# Reading the interface between a minibinder and a DUF2190 protein

The target is a bacterial DUF2190 domain-containing protein: MLRILGGADIVEGFDSTEALEPGTVVVIDAINAGELIASSEAYDRKVAGIVSGANGVNPGLHLGQDGVLDGEFPVAMSGRVWVKASTENGAIAPGDLLTTAALAGHAMRATDDARANGAVIGKAMSALDADAGLVLVLVNLQ

The starting design is a 76-residue minibinder: NKEKSIIRAIRIYLIMIKENMKKLKKLFKELFEAIKSGDSKSAKKIKKFIKRIIRNIEQDIDIIERLYEKLKAILQ

Computed backbone of the complex, before any changes:
Amino acid sequence: MLRILGGADIVEGFDSTEALEPGTVVVIDAINAGELIASSEAYDRKVAGIVSGANGVNPGLHLGQDGVLDGEFPVAMSGRVWVKASTENGAIAPGDLLTTAALAGHAMRATDDARANGAVIGKAMSALDADAGLVLVLVNLQ
Amino acid sequence: NKEKSIIRAIRIYLIMIKENMKKLKKLFKELFEAIKSGDSKSAKKIKKFIKRIIRNIEQDIDIIERLYEKLKAILQ
């Protein structure tokens, strides 16, 4: 089923053992099949998307079926979404590739091509020079 | 301007805390009703969600503290 909600991202509902905030970077939960958890490691190849809803931006297109929504959290896997981000690996500029940060639930600038393979979230579409904050990302999981 | 960028970042995490506090208030009301009605299954689930919300608030506070320390360093 498709629900068109007027935002800029494409989301699917997922469950988690955690209460995920909007903008959280999520990874595949290695323990609970089919579930996601907040990222906790830099360059995590289990990266699966970003929890939609940060910065007041609602999901654009929700995939799924009403009445079978085990997935509490709308997770963006494509489109544009605001992500929690860290400058732990340098300031973020538009066009930078993003990966998971060591700061839990956050993205960071990817600068190590070998580690980034399979761990890319997408490209930054806005800048961040504070230690943490929101960055608009064009999601393209690779 | 780094000072303004840090203040904006602090505001973002404060908003996340505020939203989590709203969720927490709602969950406590639901917990009270589940306990009152003897619905131990619901009470157990609600307690788990409360713990998870508290963890989110703790992380947001830690991030704000780190941002505040950087702001202090810039203003020296």

The site consists mostly of loops, with a few strand residues. Binder helix 1 reaches target Glu21, Lys84, His106, Asp129 and the strand from Ala132 to Leu134. Helix 2 runs from the target's Thr17–Glu21 loop past Ala104 to Asp131. All structures and binding outcomes here come from computation, with nothing measured.

Each variant is made from, and compared with, the best design so far, called the parent.

## The middle of the site

The first variant combines Met16→Phe and Phe49→Lys, and predicted affinity rises. Binder Met16 rests against target Lys84 and Leu134, whereas the new ring lies against Glu21 and Lys84, plausibly covering the nonpolar stems of these charged side chains. Position 49 only grazes target Glu72 before and after, and binder Arg52 loses touch with target Ala19. Neither replacement can take sole credit, and both are carried forward.

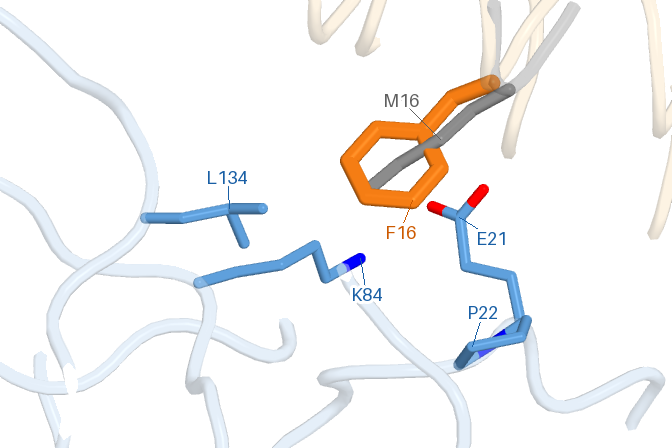
Met16→Phe, with the old side chain gray, the new one orange, and target Glu21, Pro22, Lys84 and Leu134 blue. In every panel, a dashed line is a polar contact in that particular model; the discussion ignores those that don't recur across predictions.

With Phe16→Ile, predicted affinity falls. Isoleucine hardly reaches target Glu21 and Lys84, both of which the ring covers. It is hydrophobic too, but shorter and branched near the backbone, so reach and shape seem to matter here. Phe16 stays.

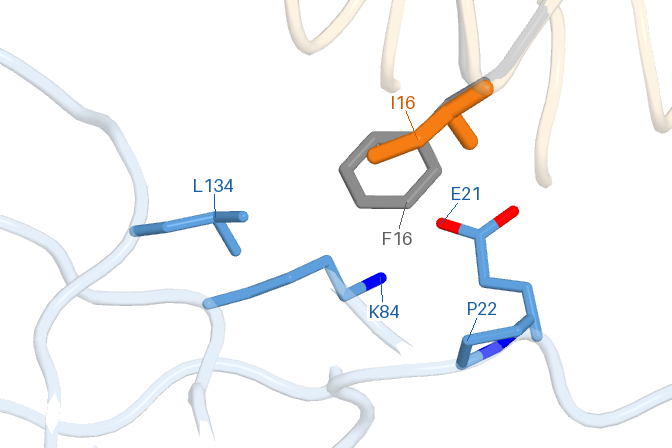
Phe16→Ile beside target Glu21, Pro22, Lys84 and Leu134.

Ile63→Arg is predicted to be strongly deleterious. The parent's isoleucine makes a hydrophobic contact with target Leu103, while the variant cannot be placed reliably on the target. A long, charged side chain probably suits this nonpolar spot poorly, despite the acidic residues elsewhere in the site.

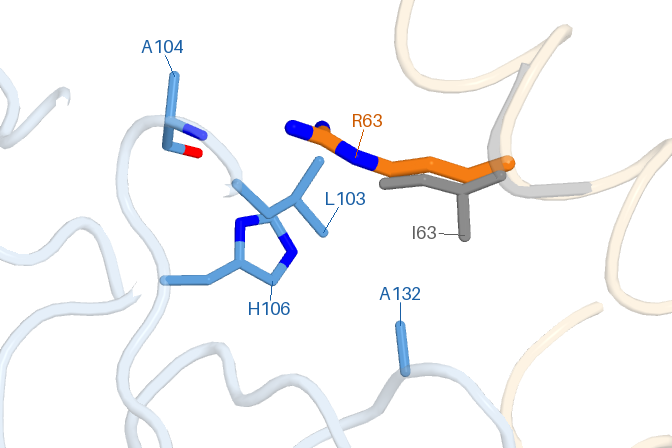
Ile63→Arg laid onto the parent's pose, near target Leu103, Ala104, His106 and Ala132.

Predicted affinity is much lower with Tyr13→His. The tyrosine hydrogen-bonds to target His106 and lies over Ala132 and Gly133, small residues that let a ring approach the backbone. No dependable binding mode emerges for the variant, perhaps because histidine is too short to do both jobs.

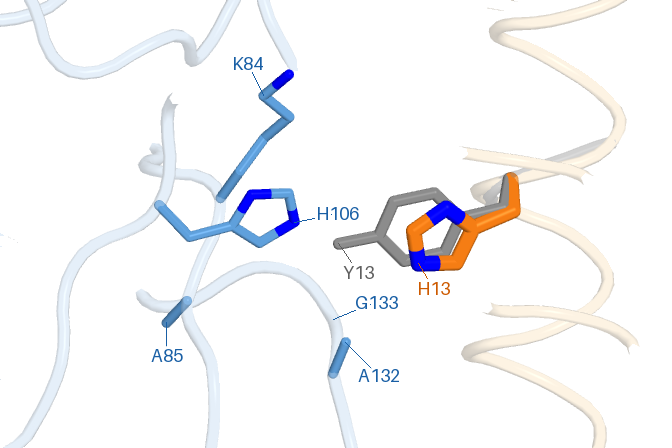
Tyr13→His overlaid on the parent's pose, with target His106, Ala132 and Gly133.

## Helix 2 and the loops around target Ala19 and Asp131

Under Asn56→Leu, Asp60→Arg and Lys70→His together, predicted affinity falls steeply. In the parent, Asn56 hydrogen-bonds to the backbone of target Ala19, Asp60 sits near the like-charged target Glu21, and Lys70 forms a salt bridge with target Asp131. Arginine might ease the repulsion, but leucine's side chain cannot hydrogen-bond and histidine is mostly uncharged. The variant's placement is too uncertain to separate these effects.

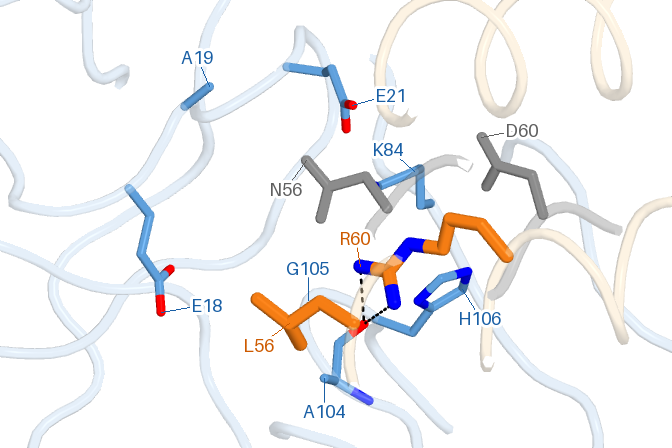
Asp60→Arg and Asn56→Leu, with target Ala19, Glu21, Lys84 and His106.

Arg52→His is predicted to be beneficial. The arginine lies along target Thr17 and Glu18, hydrogen-bonding to the Thr17 backbone. Histidine instead nestles against Glu18 and Ala19, with hydrogen bonds to Glu18 and the Ala19 backbone, and binder Lys49 gains a bond to the backbone of target Ser16. A compact polar ring appears to fit this loop better than a long cation. His52 joins the parent.

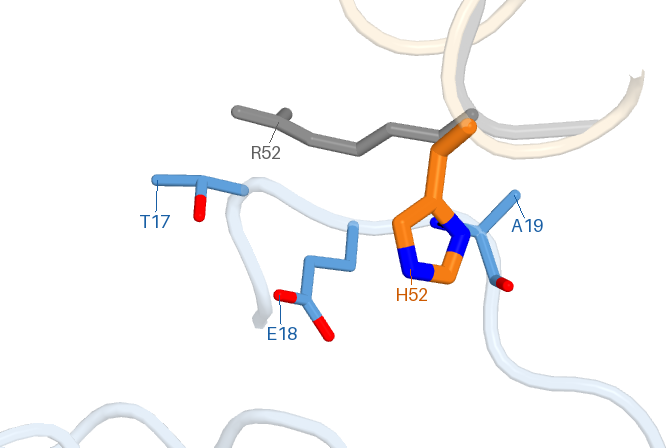
Arg52→His against target Thr17, Glu18 and Ala19.

Pairing Phe16→Tyr with Ile53→Trp gives far lower predicted affinity. The parent's Phe16 covers target Glu21 and Lys84, and its Ile53 touches target Ala19. The variant has no trustworthy bound structure. Either the added hydroxyl or the much bulkier tryptophan could crowd the interface.

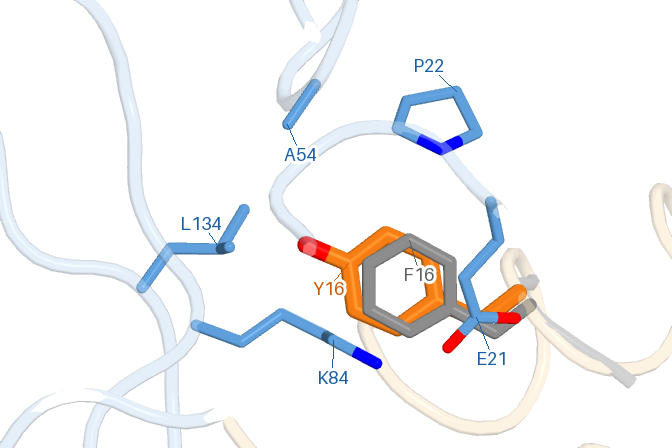
Phe16→Tyr superimposed on the parent's pose, near target Glu21, Pro22, Lys84 and Leu134.

Asn56→His with Leu67→Phe is predicted to be highly deleterious. The parent uses Asn56 to bond to the target's Ala19 backbone and Leu67 to lean on target Asp131. Both replacements put rings where smaller side chains fit, which may disrupt these contacts, although the modelled complex is too uncertain to show how.

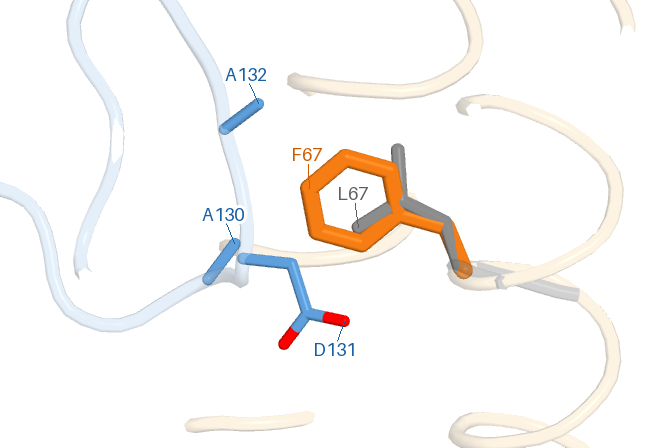
Leu67→Phe laid onto the parent's pose, beside target Ala130, Asp131 and Ala132.

## The flanks of the site, near target Gly133 and Glu18

With Ile6→Arg and Ala9→Phe, predicted affinity falls sharply. Both original residues skim target Ala130, and Ala9 also brushes target Ala132. Now Arg6 forms a salt bridge with target Asp131, Phe9 presses on target Leu128, Gly133 and Leu134, and binder Lys2 meets target Asp129. However, binder Ser5 loses its hydrogen bond to Asp129, and binder Tyr13 leaves target Ala132 and Gly133. The new contacts may come at the cost of more valuable ones.

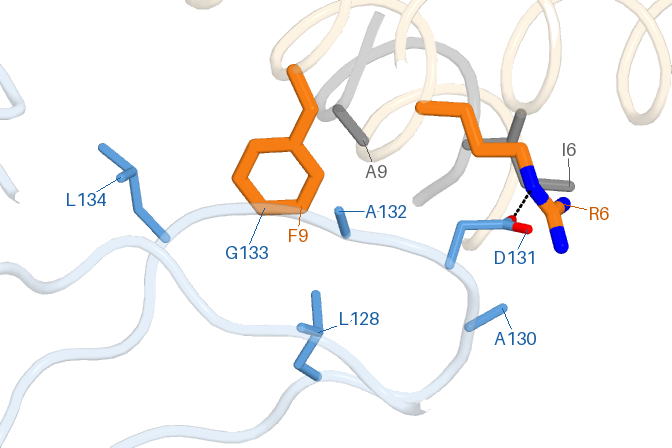
Ala9→Phe and Ile6→Arg, with target Leu128, Asp131, Gly133 and Leu134.

A variant carrying His52→Asn, Ile53→Ala and Asp60→Gly has much lower predicted affinity. It shrinks binder residues that rest on target Ala19, and it finds no convincing position on the target. Removing the charge near target Glu21 evidently does not compensate, and glycine may also destabilize the helix.

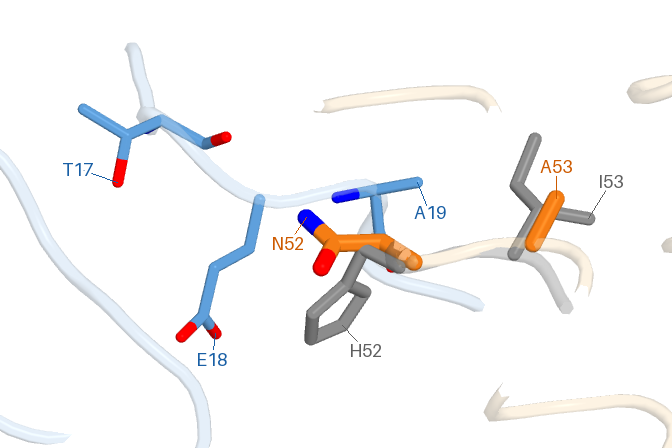
His52→Asn and Ile53→Ala overlaid on the parent's pose, at target Thr17, Glu18 and Ala19.

Tyr13→Asn plus Lys49→Tyr is predicted to be severely deleterious. In this parent, Lys49 bonds to the backbones of target Ser16 and Glu18 and pairs with the charge of target Glu72. The variant, whose bound geometry is unresolved, gives up both this lysine and the tyrosine that reaches target His106. Either loss could account for the result.

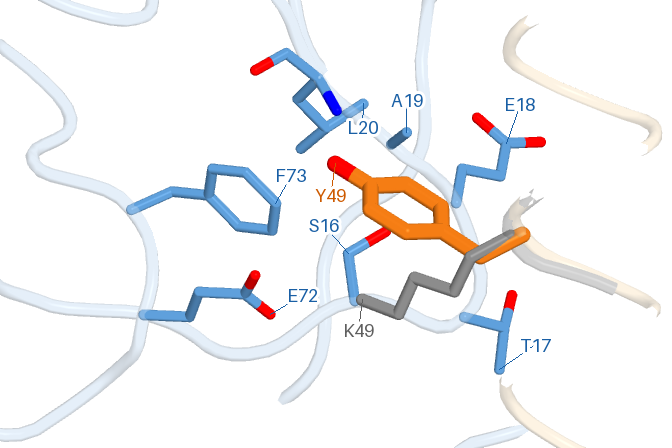
Lys49→Tyr set on the parent's pose, near target Ser16, Glu18, Glu72 and Phe73.

Predicted affinity falls a long way with Ala9→Leu and Gln59→Lys. Binder Ala9 sits at the fringe of target Ala130 and Ala132, while Gln59 touches target Leu103 and hydrogen-bonds to the target's Ala104 backbone. Extra bulk at 9 or loss of the amide at 59 could be responsible, but there is no reliable complex to inspect.

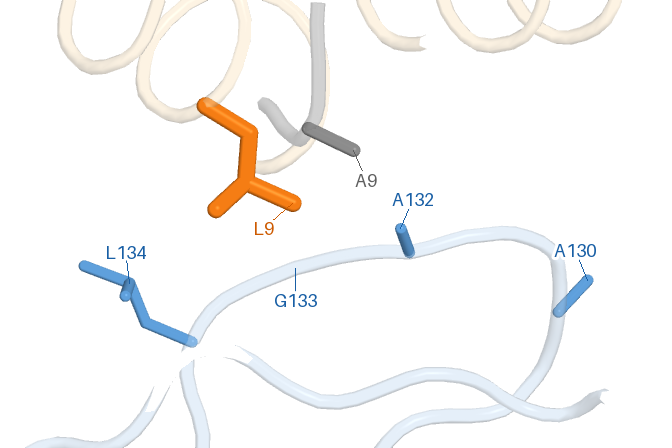
Ala9→Leu beside target Ala130, Ala132, Gly133 and Leu134.

## Helix 1 and its surroundings

Ser5→Glu is predicted to be neutral. Serine hydrogen-bonds to target Asp129, whereas glutamate bonds to that residue's backbone and rests against it and Ala130. The added contact may be offset by the neighbouring negative charges and by binder Lys49 losing its bond to target Ser16. The parent keeps Ser5.

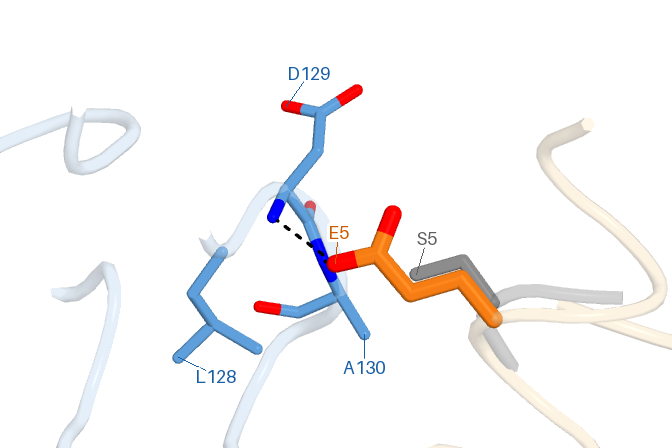
Ser5→Glu next to target Leu128, Asp129 and Ala130.

With Phe16→Asn, predicted affinity is lower. Asparagine touches and hydrogen-bonds to target Glu21 but lacks the ring's contact with Lys84. Binder Asn20 and Lys49 lose their bonds to target Glu21 and Ser16 respectively, although binder Arg66 gains a salt bridge with target Asp131. As with isoleucine, a smaller side chain seems a poor substitute for the ring's broad face.

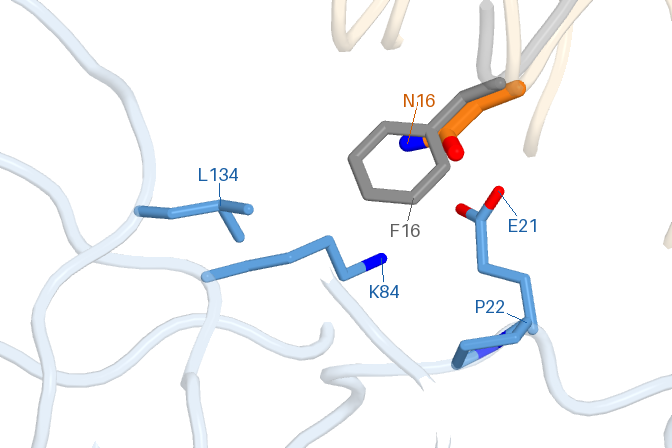
Phe16→Asn among target Glu21, Pro22, Lys84 and Leu134.

With Leu27→Lys, predicted affinity is higher. Neither side chain makes a lasting contact with the target, and the only interface gain is that binder Lys49 settles against target Glu18. The contacts do not really explain this improvement. Lys27 is carried forward.

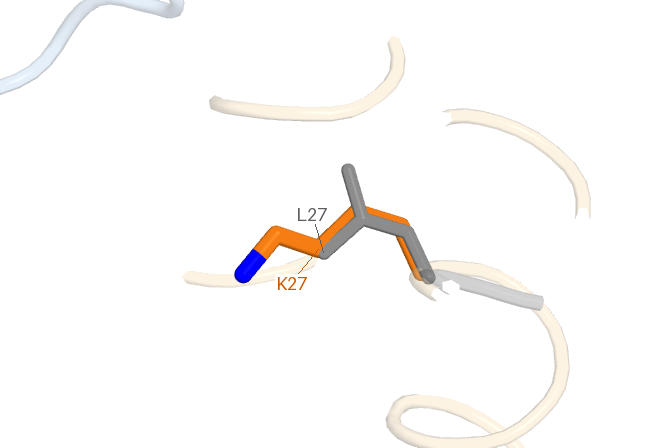
Leu27→Lys, with no target residue near enough to draw.

Combining Phe16→Tyr, Asp60→Glu and Lys70→Arg is predicted to be very deleterious. Each looks conservative, yet they alter the ring on target Glu21 and Lys84, lengthen the acid near Glu21, and reshape the partner of target Asp131. No credible binding mode results. Tyr16 has now appeared in two large predicted losses, though never alone, so its role is unproven.

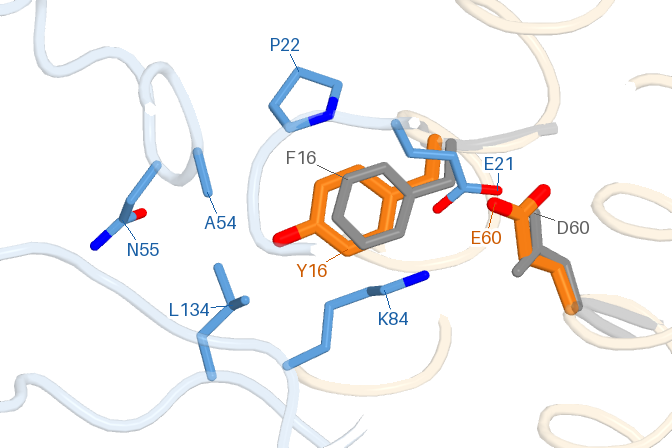
Phe16→Tyr and Asp60→Glu laid onto the parent's pose, with target Glu21, Pro22, Lys84 and Leu134.

When Ser5→Glu accompanies Ile12→Asn, predicted affinity falls. Glu5 trades serine's bond to target Asp129 for bonds to the Asp129 and Ala130 backbones, again bringing like charges together. Asn12 keeps isoleucine's contact with target Leu134, which binder Phe16 now also reaches. Since Glu5 alone is neutral in an earlier parent, the cost may lie with Asn12 in this setting or with the pairing.

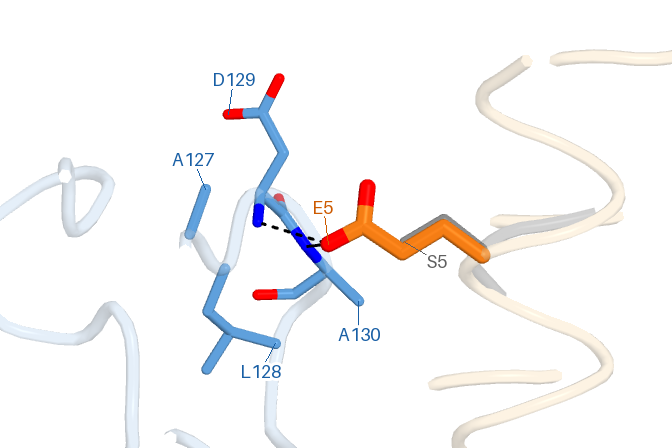
Ser5→Glu alongside target Ala127, Leu128, Asp129 and Ala130.

The set Phe16→Asp, Leu67→Asn and Lys70→Asn is predicted to be deleterious. Asp16 forms a salt bridge with target Lys84 but puts a negative charge against target Glu21 in place of the ring. Asn67 swaps leucine's contact with target Asp131 for bonds to the Asp131 and Ala132 backbones. Position 70 loses its salt bridge to Asp131 as binder Arg66 gains one. At target Glu18, binder His52 gains a hydrogen bond while binder Lys49 lets go. The new polar contacts apparently fail to repay the losses.

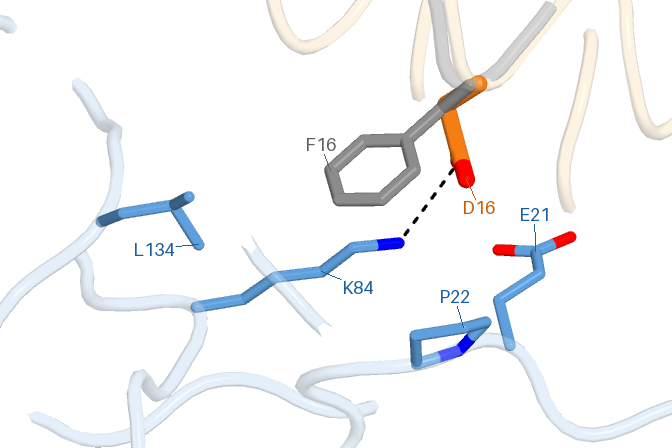
Phe16→Asp facing target Glu21, Pro22, Lys84 and Leu134.

With Ala9→Asn, Ile12→Asn and Asn20→Asp, predicted affinity rises. Where alanine makes only glancing contact, Asn9 lies on target Gly133 and hydrogen-bonds to the target's Leu134 backbone. Asn12 still touches Leu134, and Asp20 exchanges a hydrogen bond to target Glu21 for a like-charge contact. Binder Ile6 now meets target Ala130, and Phe16 extends over target Pro22 and Leu134. On helix 2, Ile63 leaves target Leu103, while Leu67's contact and Lys70's salt bridge with target Asp131 lapse. Helix 1 may be seating more closely, but no single replacement can be credited. All three are kept.

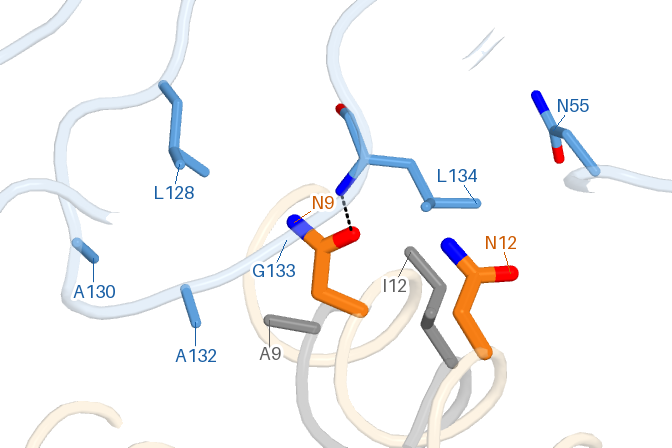
Ala9→Asn and Ile12→Asn, with target Ala130, Ala132, Gly133 and Leu134.

## The interface as a whole

That variant is the best overall, with a confidently modelled interface and far higher predicted affinity than the start. It carries Ala9→Asn, Ile12→Asn, Met16→Phe, Asn20→Asp, Leu27→Lys, Phe49→Lys and Arg52→His.

Its sequence is: NKEKSIIRNIRNYLIFIKEDMKKLKKKFKELFEAIKSGDSKSAKKIKKKIKHIIRNIEQDIDIIERLYEKLKAILQ

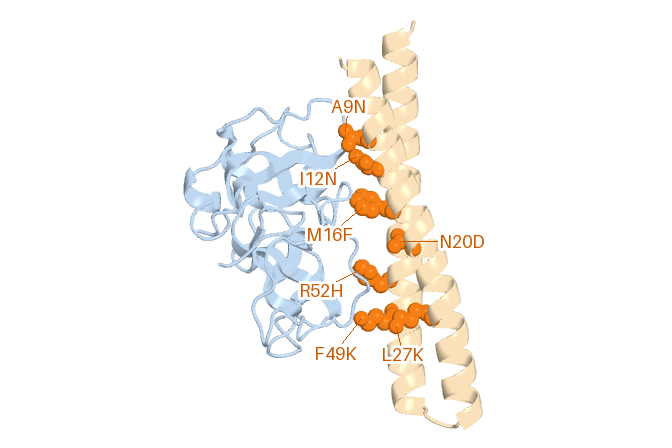
The final complex, with the target pale blue, the binder pale orange, and side chains that differ from the start as orange spheres.

On helix 1, the predictions favor Tyr13 spanning target His106, Ala132 and Gly133, and Phe16 covering target Glu21, Pro22, Lys84 and Leu134. Single replacements support both choices. They also support His52 against target Glu18 and Ala19, isoleucine over arginine at 63, and, for unclear reasons, Lys27.

Around these, the models favor polar side chains that reach exposed target backbone: binder Asn9 to Leu134, Lys49 to Ser16, Asn56 to Ala19 and Gln59 to Ala104. Positive charge suits the edges, where Lys49 meets target Glu72 and Arg66 and Lys70 meet target Asp131. This evidence is less direct, since it comes from contacts and combined replacements.

The predictions disfavor smaller side chains at binder positions 13 and 16 and, more tentatively, tyrosine at 16, bulky hydrophobic residues at 9, and replacing Ile53 or Asn56. They tolerate some like charge near target Glu21, but do not reward an extra salt bridge or hydrogen bond that costs Tyr13 or Phe16 its close fit against the target.